Researcher: The target is a HIT domain-containing protein from Chloroflexota, and the binder is a 73-residue minibinder.
Target sequence: MTFERLYTPWRMKYIISNEQKKGCVFCDKLQQDASHDRENLVVYRAEETFVLMNLFPYNVGHLMILPRRHCAHLTDMPRETQFEMMLLTTYFTEILAAILNPEGFNVGINVGKAAGAGIDSHLHLHIVPRWEGDSNFMPVLGQTRVLPEELEITYDKILAEMKNHPPPTL
Starting binder sequence: NRRKRFYRRYLKKSIDYVEDVLDEAEDDGDDDLADRLEALIERGEAVLEDDDSSLDEIVAVLADMFDLVHEIQ

Predicted structure:
Amino acid sequence: MTFERLYTPWRMKYIISNEQKKGCVFCDKLQQDASHDRENLVVYRAEETFVLMNLFPYNVGHLMILPRRHCAHLTDMPRETQFEMMLLTTYFTEILAAILNPEGFNVGINVGKAAGAGIDSHLHLHIVPRWEGDSNFMPVLGQTRVLPEELEITYDKILAEMKNHPPPTL
Amino acid sequence: NRRKRFYRRYLKKSIDYVEDVLDEAEDDGDDDLADRLEALIERGEAVLEDDDSSLDEIVAVLADMFDLVHEIQ
């Protein structure tokens, strides 16, 4: 049974309109062929979600888990998507722990501009590795610790670790 | 030259992101933020169109983009 069969016509309209949106920077990366994933920092494509490295990271290893569906409100995110998002959160904290040895993580979604979402039209769950005193990092590129070249190194480390510890399937 | 090509590609992707942030600021009616974002995009595009732009110029616009993105996040 698919959830489309459980909805009224107006709910069917929501389902149709809730796929990718042209011009959304996140959706555009998802719609490109997987051969562009390294260039686009797409770490993983799952059934309901996909995982990006943050292009403006607060710390090395800053990841985002996003619904494939372009949606801004938690109530518009299907249950299966929410479940997969949390499974992958657990998984990627384990991957990051193995390659970066952080002392902790900030995990969360900024819902809406008032909560600090830079792009509030497409939900994204942040995973930010943390170390004691990391707010004292000397910035190399503006106010960030992370060099652009280090993003590709970290990307490759994540993918290599994922081969040793494959992601969960739904 | 390899490093400079990498940073130019990174700047291109950063502009794509900031353009989406600009669209959202315009939809919200935040004219001050939109003006700041437009100025950064124009600077970034000018740097990319100038084949003689230095790595330092690329880094400077990227640093300002990081600052603005982190300010609003």
Every structure and every binding outcome discussed here is computed by a model; none has been measured.

Researcher: The first mutant combines Tyr10Gly and Met65Glu. In the parent, binder Tyr10 packs against target Leu55, Pro148 and Leu151 and hydrogen-bonds to the backbone of Leu55, while Met65 only grazes target Phe56. Does this mutant gain or lose affinity for the target?

Modeller: It is predicted to lose affinity, by a large margin, so the parent stays. The model settles on no reliable placement for this mutant, so there are no new contacts to read. A likely factor is that glycine has no side chain to replace tyrosine's contacts, but the two substitutions are not separated.

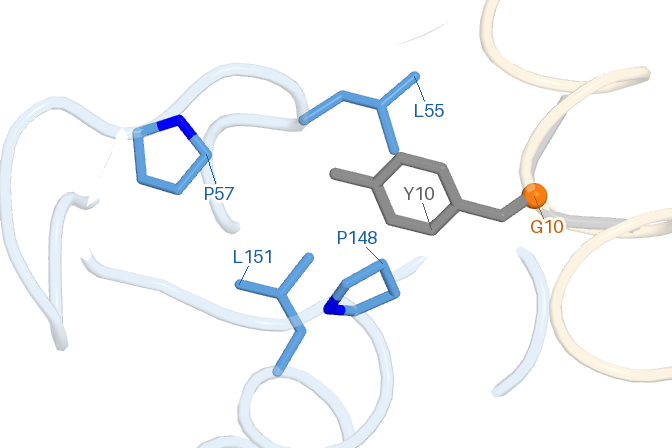
Tyr10Gly laid onto the earlier design's pose, near target Leu55, Pro57, Pro148 and Leu151, with the old side chain gray, the new one orange and target residues blue. Only one of the repeated predictions is pictured each time, with dashes for its possible hydrogen bonds; the text goes by what most predictions agree on, which may be fewer bonds.

Researcher: Next, Arg9Glu with Met65Glu, on the same parent. Arg9 forms a salt bridge with target Glu152, and Met65 is again the residue brushing Phe56. Does this mutant bind more tightly than the parent?

Modeller: No, less tightly, according to the prediction, and the parent is kept. Glu9 finds no lasting partner on the target, and Glu65 still just brushes Phe56. Nearby, binder Arg3 loses its salt bridge with target Glu149, and Tyr7 loses its packing and hydrogen bond to that same residue. Placing a negative charge near the target's acidic residues probably hurts, though Met65Glu may contribute.

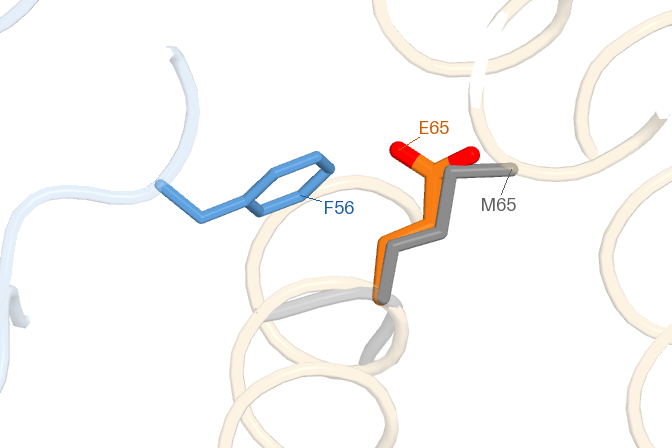
Met65Glu beside target Phe56.

Researcher: Now Tyr7Trp plus Leu62Lys. Tyr7 packs on target Pro148 and Glu149 and hydrogen-bonds to Glu149; Leu62 packs on target Leu141. What is the binding consequence?

Modeller: Predicted binding is essentially unaltered, so the parent stays. Trp7 packs on target Leu147 and Pro148 but gives up Glu149. Lys62 hydrogen-bonds to the backbone of target Leu55, while the packing on Leu141 disappears, both from position 62 and from neighbouring Phe66. These gains and losses may offset each other.

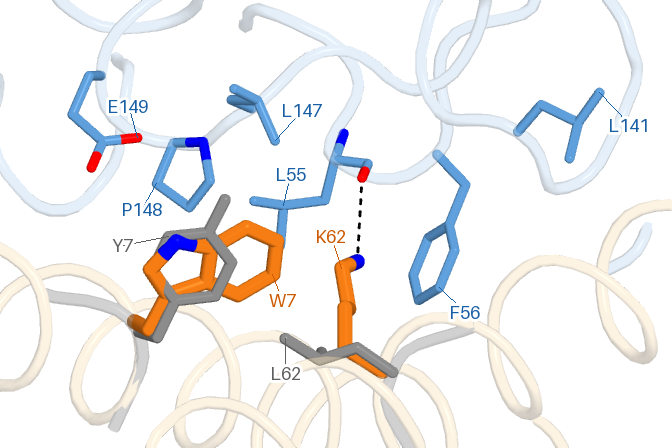
Tyr7Trp and Leu62Lys, with target Leu55, Phe56, Leu141, Leu147, Pro148 and Glu149.

Researcher: The next mutant carries Glu24Asp, Ala63Arg and Gln73Val. Glu24 is busy: a salt bridge with target Lys113, packing on Ile119, and hydrogen bonds to Ser121 and the backbone of Asp120, despite lying close to Asp120's like charge. Ala63 skims Leu141 and Gly142, and Gln73 skims Tyr58, Gly116 and Gly118. Does it bind less well than the parent?

Modeller: Yes, less well in the prediction; the parent is retained. Asp24 keeps Ile119 and the backbone of Asp120 but loses Lys113 and Ser121. Arg63 and Val73 still make only glancing contact. Elsewhere, binder Val21 gains packing on Gly118 and Asp28 on Lys113, while Tyr17 loses Val25. Aspartate has the same charge as glutamate but a shorter side chain, which may explain the lost partners; the other two substitutions could also matter.

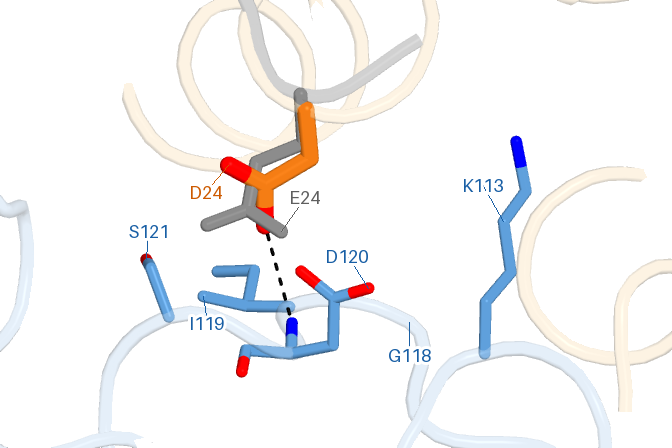
Glu24Asp facing target Lys113, Gly118, Ile119, Asp120 and Ser121.

Researcher: Then Asp20Ile, Asp67Gln and His70Thr. Asp20 hydrogen-bonds to the backbone of target Val25 and packs on Val25 and Ile119. Asp67 has no steady contact. His70 packs on Phe56 and Tyr58 and hydrogen-bonds to the backbone of Phe56. What's the verdict on binding?

Modeller: Unfavorable: the model expects much weaker binding, and the parent stands. It gives no trustworthy pose, so the fate of each contact is unknown. One plausible cost is that isoleucine's side chain cannot make the hydrogen bond that Asp20 made, but three substitutions arrived together.

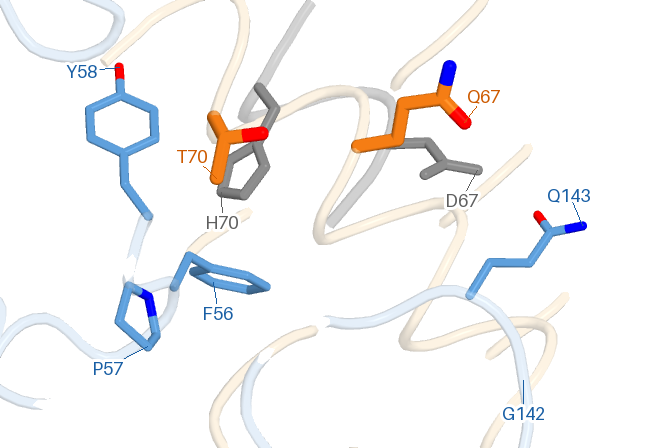
His70Thr and Asp67Gln, near target Phe56, Pro57, Tyr58, Gly142 and Gln143.

Researcher: What about Phe66Tyr with Asp67Phe? Phe66 packs on target Phe56, Pro57, Leu141 and Thr144, and Asp67 touches nothing steadily. Is affinity gained or lost?

Modeller: Lost, and heavily, in the prediction; the parent is unchanged. Tyr66 still packs on Phe56 and Pro57, adds Met138, and hydrogen-bonds to the backbone of Pro57. It gives up Leu141 and Thr144, and binder Leu62 also lets go of Leu141. Phe67 still has no steady partner. The contact changes alone don't account for so large a drop.

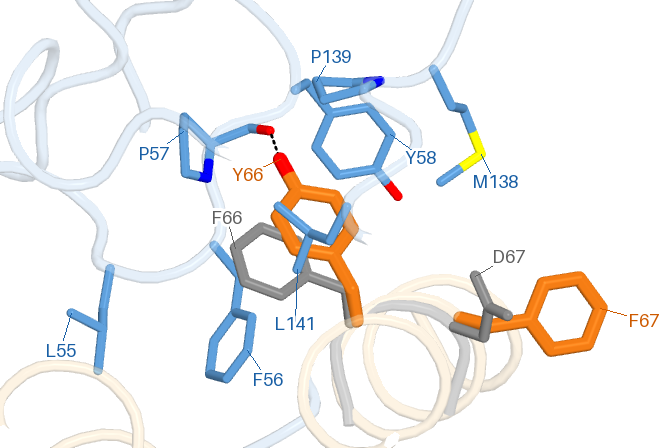
Phe66Tyr and Asp67Phe, with target Leu55, Phe56, Pro57, Tyr58, Met138, Pro139 and Leu141.

Researcher: The following mutant has Arg3Leu, Lys13Tyr and Asp16Ala. Arg3 pairs with target Glu149. Lys13 forms a salt bridge with Glu39, packs on it, and hydrogen-bonds to its backbone and to Asn40. Asp16 merely skims Val25. Does this mutant bind more tightly than the parent?

Modeller: No, far less tightly, the model predicts, so the parent remains. No dependable pose emerges. Two positive charges that faced target acids are gone, which is a reasonable suspect, but the mutant cannot say which substitution does the damage.

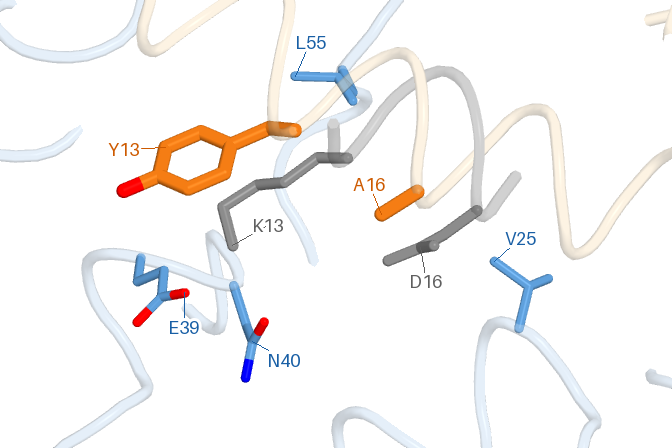
Lys13Tyr and Asp16Ala, near target Val25, Glu39, Asn40 and Leu55.

Researcher: Next come Phe6Leu, Leu22Phe and Gln73Val. Phe6 packs on target Pro148, Glu149 and Glu152; Leu22 has no steady contact; Gln73 grazes Tyr58, Gly116 and Gly118. What does this do to binding?

Modeller: Predicted binding is enhanced, and this mutant becomes the new parent. Leu6 keeps all three of Phe6's contacts, Phe22 still has no steady one, and Val73 now packs on Tyr58 and Gly116. The added hydrophobic contact at 73 may help, but no single substitution can be credited.

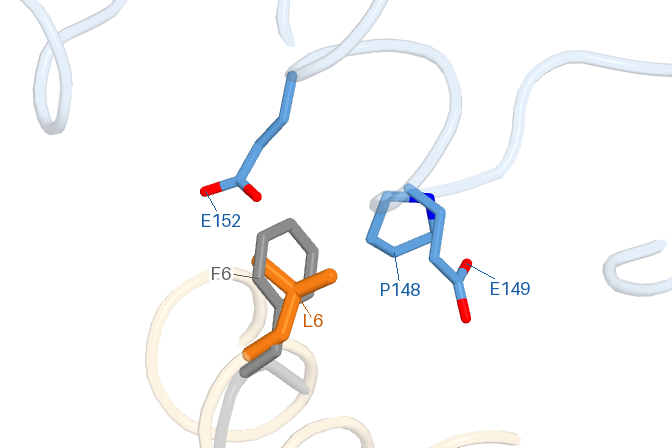
Phe6Leu against target Pro148, Glu149 and Glu152.

Researcher: On that new parent, consider Tyr17Phe and Ala63Asn. Tyr17 packs on target Phe26, Phe56 and Ile119, and Ala63 barely meets Leu141. Does the mutant bind less well?

Modeller: No, about as well, by prediction; the parent is kept. Phe17 holds all three contacts and adds Val25. Asn63 packs on target Arg145, where binder Phe66 also packs and Asp67 forms a salt bridge. Met65 gains Phe56, while Phe66 loses Leu141. Tyrosine's hydroxyl had no recorded partner on the target, so losing it may cost little.

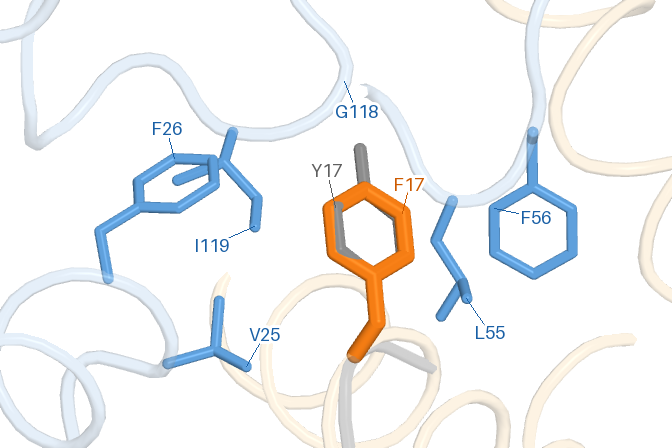
Tyr17Phe among target Val25, Phe26, Leu55, Phe56, Gly118 and Ile119.

Researcher: Now Asp20Ser and Asp23Ile. Asp20 still hydrogen-bonds to the backbone of target Val25 and packs on Val25 and Ile119; binder Asp23 has no steady contact. What's the verdict?

Modeller: Favorable: stronger binding is predicted, and this mutant becomes the parent. Ser20 keeps the packing and hydrogen-bonds to the backbones of both Gly23 and Val25 on the target. Binder Ile23 lightly touches target Gly23. Met65 gains packing on Phe56, though Glu24 loses its hydrogen bond to the backbone of Asp120. Serine is small yet still able to hydrogen-bond, which probably suits this spot; Asp23Ile's share is unresolved.

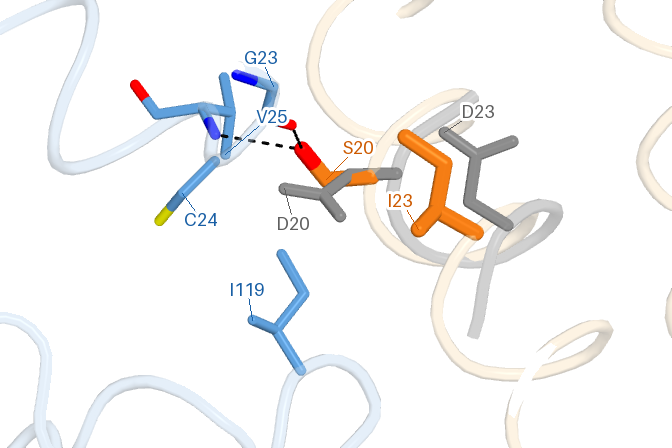
Asp20Ser and Asp23Ile, near target Gly23, Cys24, Val25 and Ile119.

Researcher: With that as parent, take Phe66Met and Glu71Gln. Phe66 now packs on target Phe56, Pro57, Val140 and Leu141; Glu71 has no steady contact. Does affinity rise or fall?

Modeller: Neither; predicted affinity is about the same, and the parent stays. Met66 packs only on Phe56, and Gln71 remains without a steady contact. Methionine is still hydrophobic, but the contacts don't explain why losing three partners costs so little.

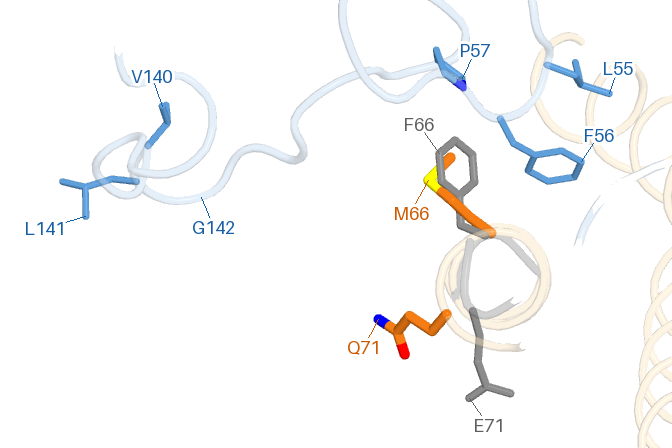
Phe66Met and Glu71Gln, with target Leu55, Phe56, Pro57, Val140, Leu141 and Gly142.

Researcher: Then Tyr10Glu with Leu62Ser. In this parent Tyr10 packs on target Leu55, Pro148 and Leu151, without the earlier hydrogen bond, and Leu62 packs on Leu141. Is binding tighter than the parent's?

Modeller: No, much weaker, the model says, so the parent holds. Glu10 keeps only Pro148, and Ser62 just skims Arg145. Lys13 exchanges its Glu39 salt bridge and Asn40 hydrogen bond for a hydrogen bond to Glu39's backbone. Tyr17 gains Val25, and Met65 loses Phe56. A charged side chain is probably a poor match for the hydrophobic surface under position 10, though Leu62Ser also removes packing.

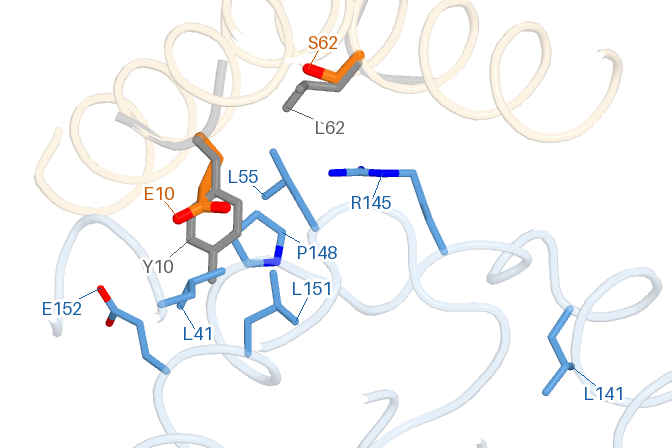
Tyr10Glu and Leu62Ser, with target Leu41, Leu55, Leu141, Arg145, Pro148, Leu151 and Glu152.

Researcher: Next, Leu6Met, Glu24Arg and Ala63Ser. Leu6 packs on target Pro148, Glu149 and Glu152. Glu24 packs on Ile119 and hydrogen-bonds to Ser121, close to Asp120's like charge. Ala63 only grazes Leu141. What is the consequence for binding?

Modeller: Reduced binding is predicted, and the parent is retained. Met6 keeps its three contacts. Arg24 pairs with Asp120 and hydrogen-bonds to the backbone of Gly118, but sits near the like charge of Lys113 and loses Ile119 and Ser121. Ser63 has no steady contact. The whole binder also shifts: Tyr10 gains Glu152 and Phe22 gains target Trp10 and Tyr14, while Lys13 loses Leu55, Tyr17 loses Phe26 and Ser20 loses the backbone of Gly23. Crowding arginine against Lys113 may contribute, but the shift blurs the cause.

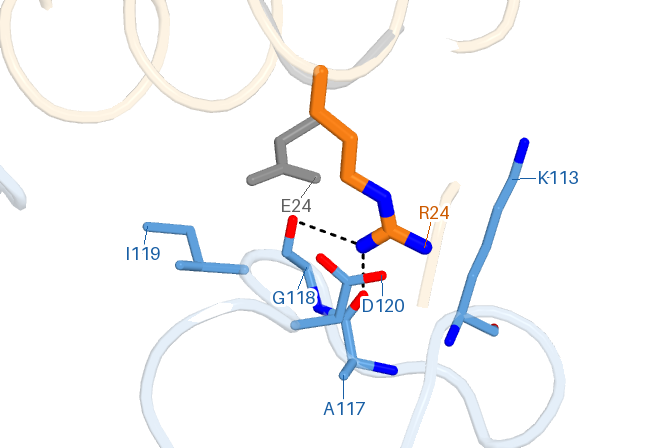
Glu24Arg, with the old binder laid onto the new pose, near target Lys113, Ala117, Gly118, Ile119 and Asp120.

Researcher: Consider Arg3His, Tyr10Asp and Tyr17Arg together. Arg3 pairs with target Glu149, Tyr10 packs on Leu55, Pro148 and Leu151, and Tyr17 packs on Phe26, Phe56 and Ile119. Does this bind less well than the parent?

Modeller: Yes, far less well by prediction; the parent stays. Again there is no reliable pose to inspect. Charged side chains replace two tyrosines that packed on largely hydrophobic surface, a likely problem, but the three substitutions cannot be untangled.

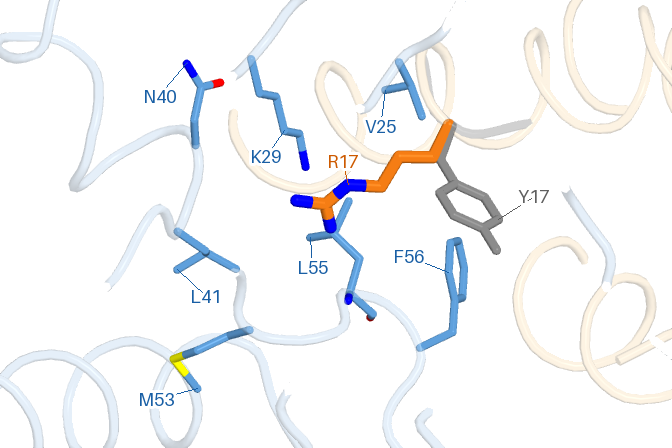
Tyr17Arg laid onto the earlier design's pose, near target Val25, Lys29, Asn40, Leu41, Met53, Leu55 and Phe56.

Researcher: And Asp28Ala, Asp31Tyr and Val73Gln? Asp28 packs on target Lys113 near Asp120's like charge, Asp31 has no steady contact, and Val73 packs on Tyr58. What's the verdict here?

Modeller: Indifferent: no real change is predicted, and the parent is kept. Ala28 still packs on Lys113, Tyr31 packs on target Arg5, and Gln73 only skims Tyr58, Gly116 and Gly118. Elsewhere, Phe22 gains Tyr14, Glu24 regains its hydrogen bond to the backbone of Asp120, and binder Glu38 packs on Trp10. The new contacts may compensate for weaker packing at 73.

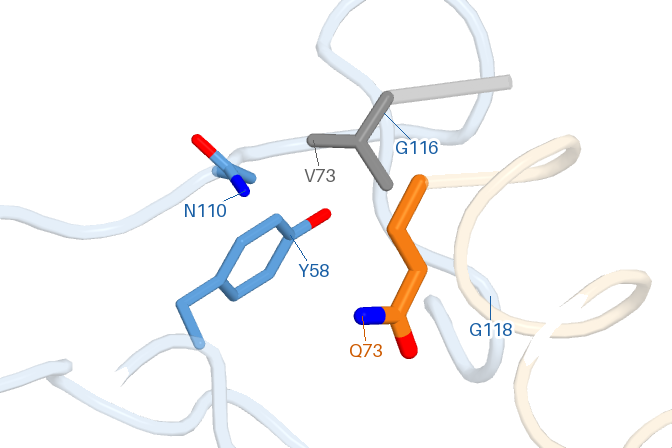
Val73Gln near target Tyr58, Asn110, Gly116 and Gly118.

Researcher: Take Ser54Thr and Ala60Ser, where neither original residue has a steady contact with the target. Is affinity gained or lost?

Modeller: Neither, in the prediction, and the parent stays. Thr54 and Ser60 also lack steady contacts, although binder Asp67 picks up a salt bridge with target Arg145. Small changes away from the interface would be expected to matter little.

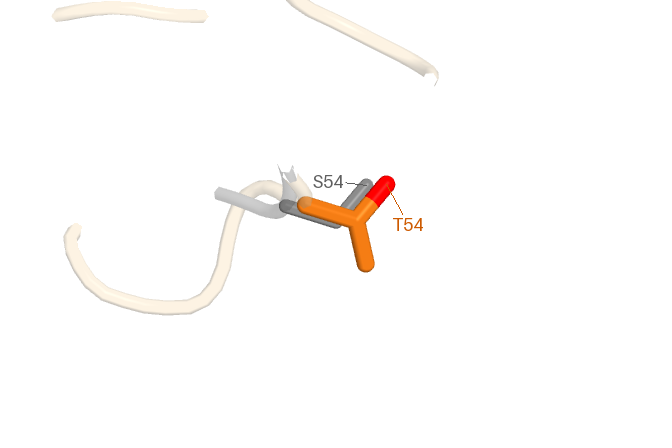
Ser54Thr, with no target residue close enough to be drawn.

Researcher: Which design ends up best?

Modeller: The parent formed by Asp20Ser and Asp23Ile on top of Phe6Leu, Leu22Phe and Gln73Val. It is predicted to bind far better than the starting design.
Final binder sequence: NRRKRLYRRYLKKSIDYVESVFIEAEDDGDDDLADRLEALIERGEAVLEDDDSSLDEIVAVLADMFDLVHEIV

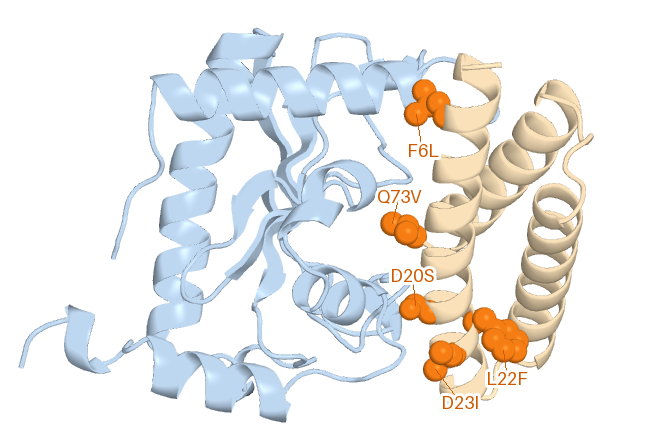
The whole final complex, with the target pale blue, the binder pale orange and the side chains that differ from the start as orange spheres.

Researcher: So what does this target want from a binder?

Modeller: The predictions favor a first helix that mixes hydrophobic packing with well-placed charge. Position 10 looks best as tyrosine over Leu55, Pro148 and Leu151: glycine, glutamate and aspartate all appear in much weaker mutants, though always with other changes. Position 17 wants an aromatic; tyrosine and phenylalanine look equivalent, while arginine appears only in a failed combination. Position 7 accepts tyrosine or tryptophan, and position 6 keeps its contacts as phenylalanine, leucine or methionine.

Positive charge at 3, 9 and 13 suits target Glu149, Glu152 and Glu39, and replacing it accompanies losses, never in isolation. Position 20 favors a small polar residue that reaches the backbone near Val25, and isoleucine there is suspect. Glutamate at 24 is the safest choice, since both aspartate and arginine come with weaker predicted binding.

On the third helix, keep 66 hydrophobic: phenylalanine and methionine score alike, while tyrosine appears in a much weaker mutant. Leucine at 62 packs on Leu141, but lysine is tolerated alongside Tyr7Trp. Keep His70 on Phe56 and Tyr58, and be wary of glutamate at 65, with the doubt that comes from combined substitutions. Position 73 seems flexible, as valine and glutamine each occur in designs of similar predicted strength. Above all, avoid acids against the hydrophobic patch or beside the target's own acids.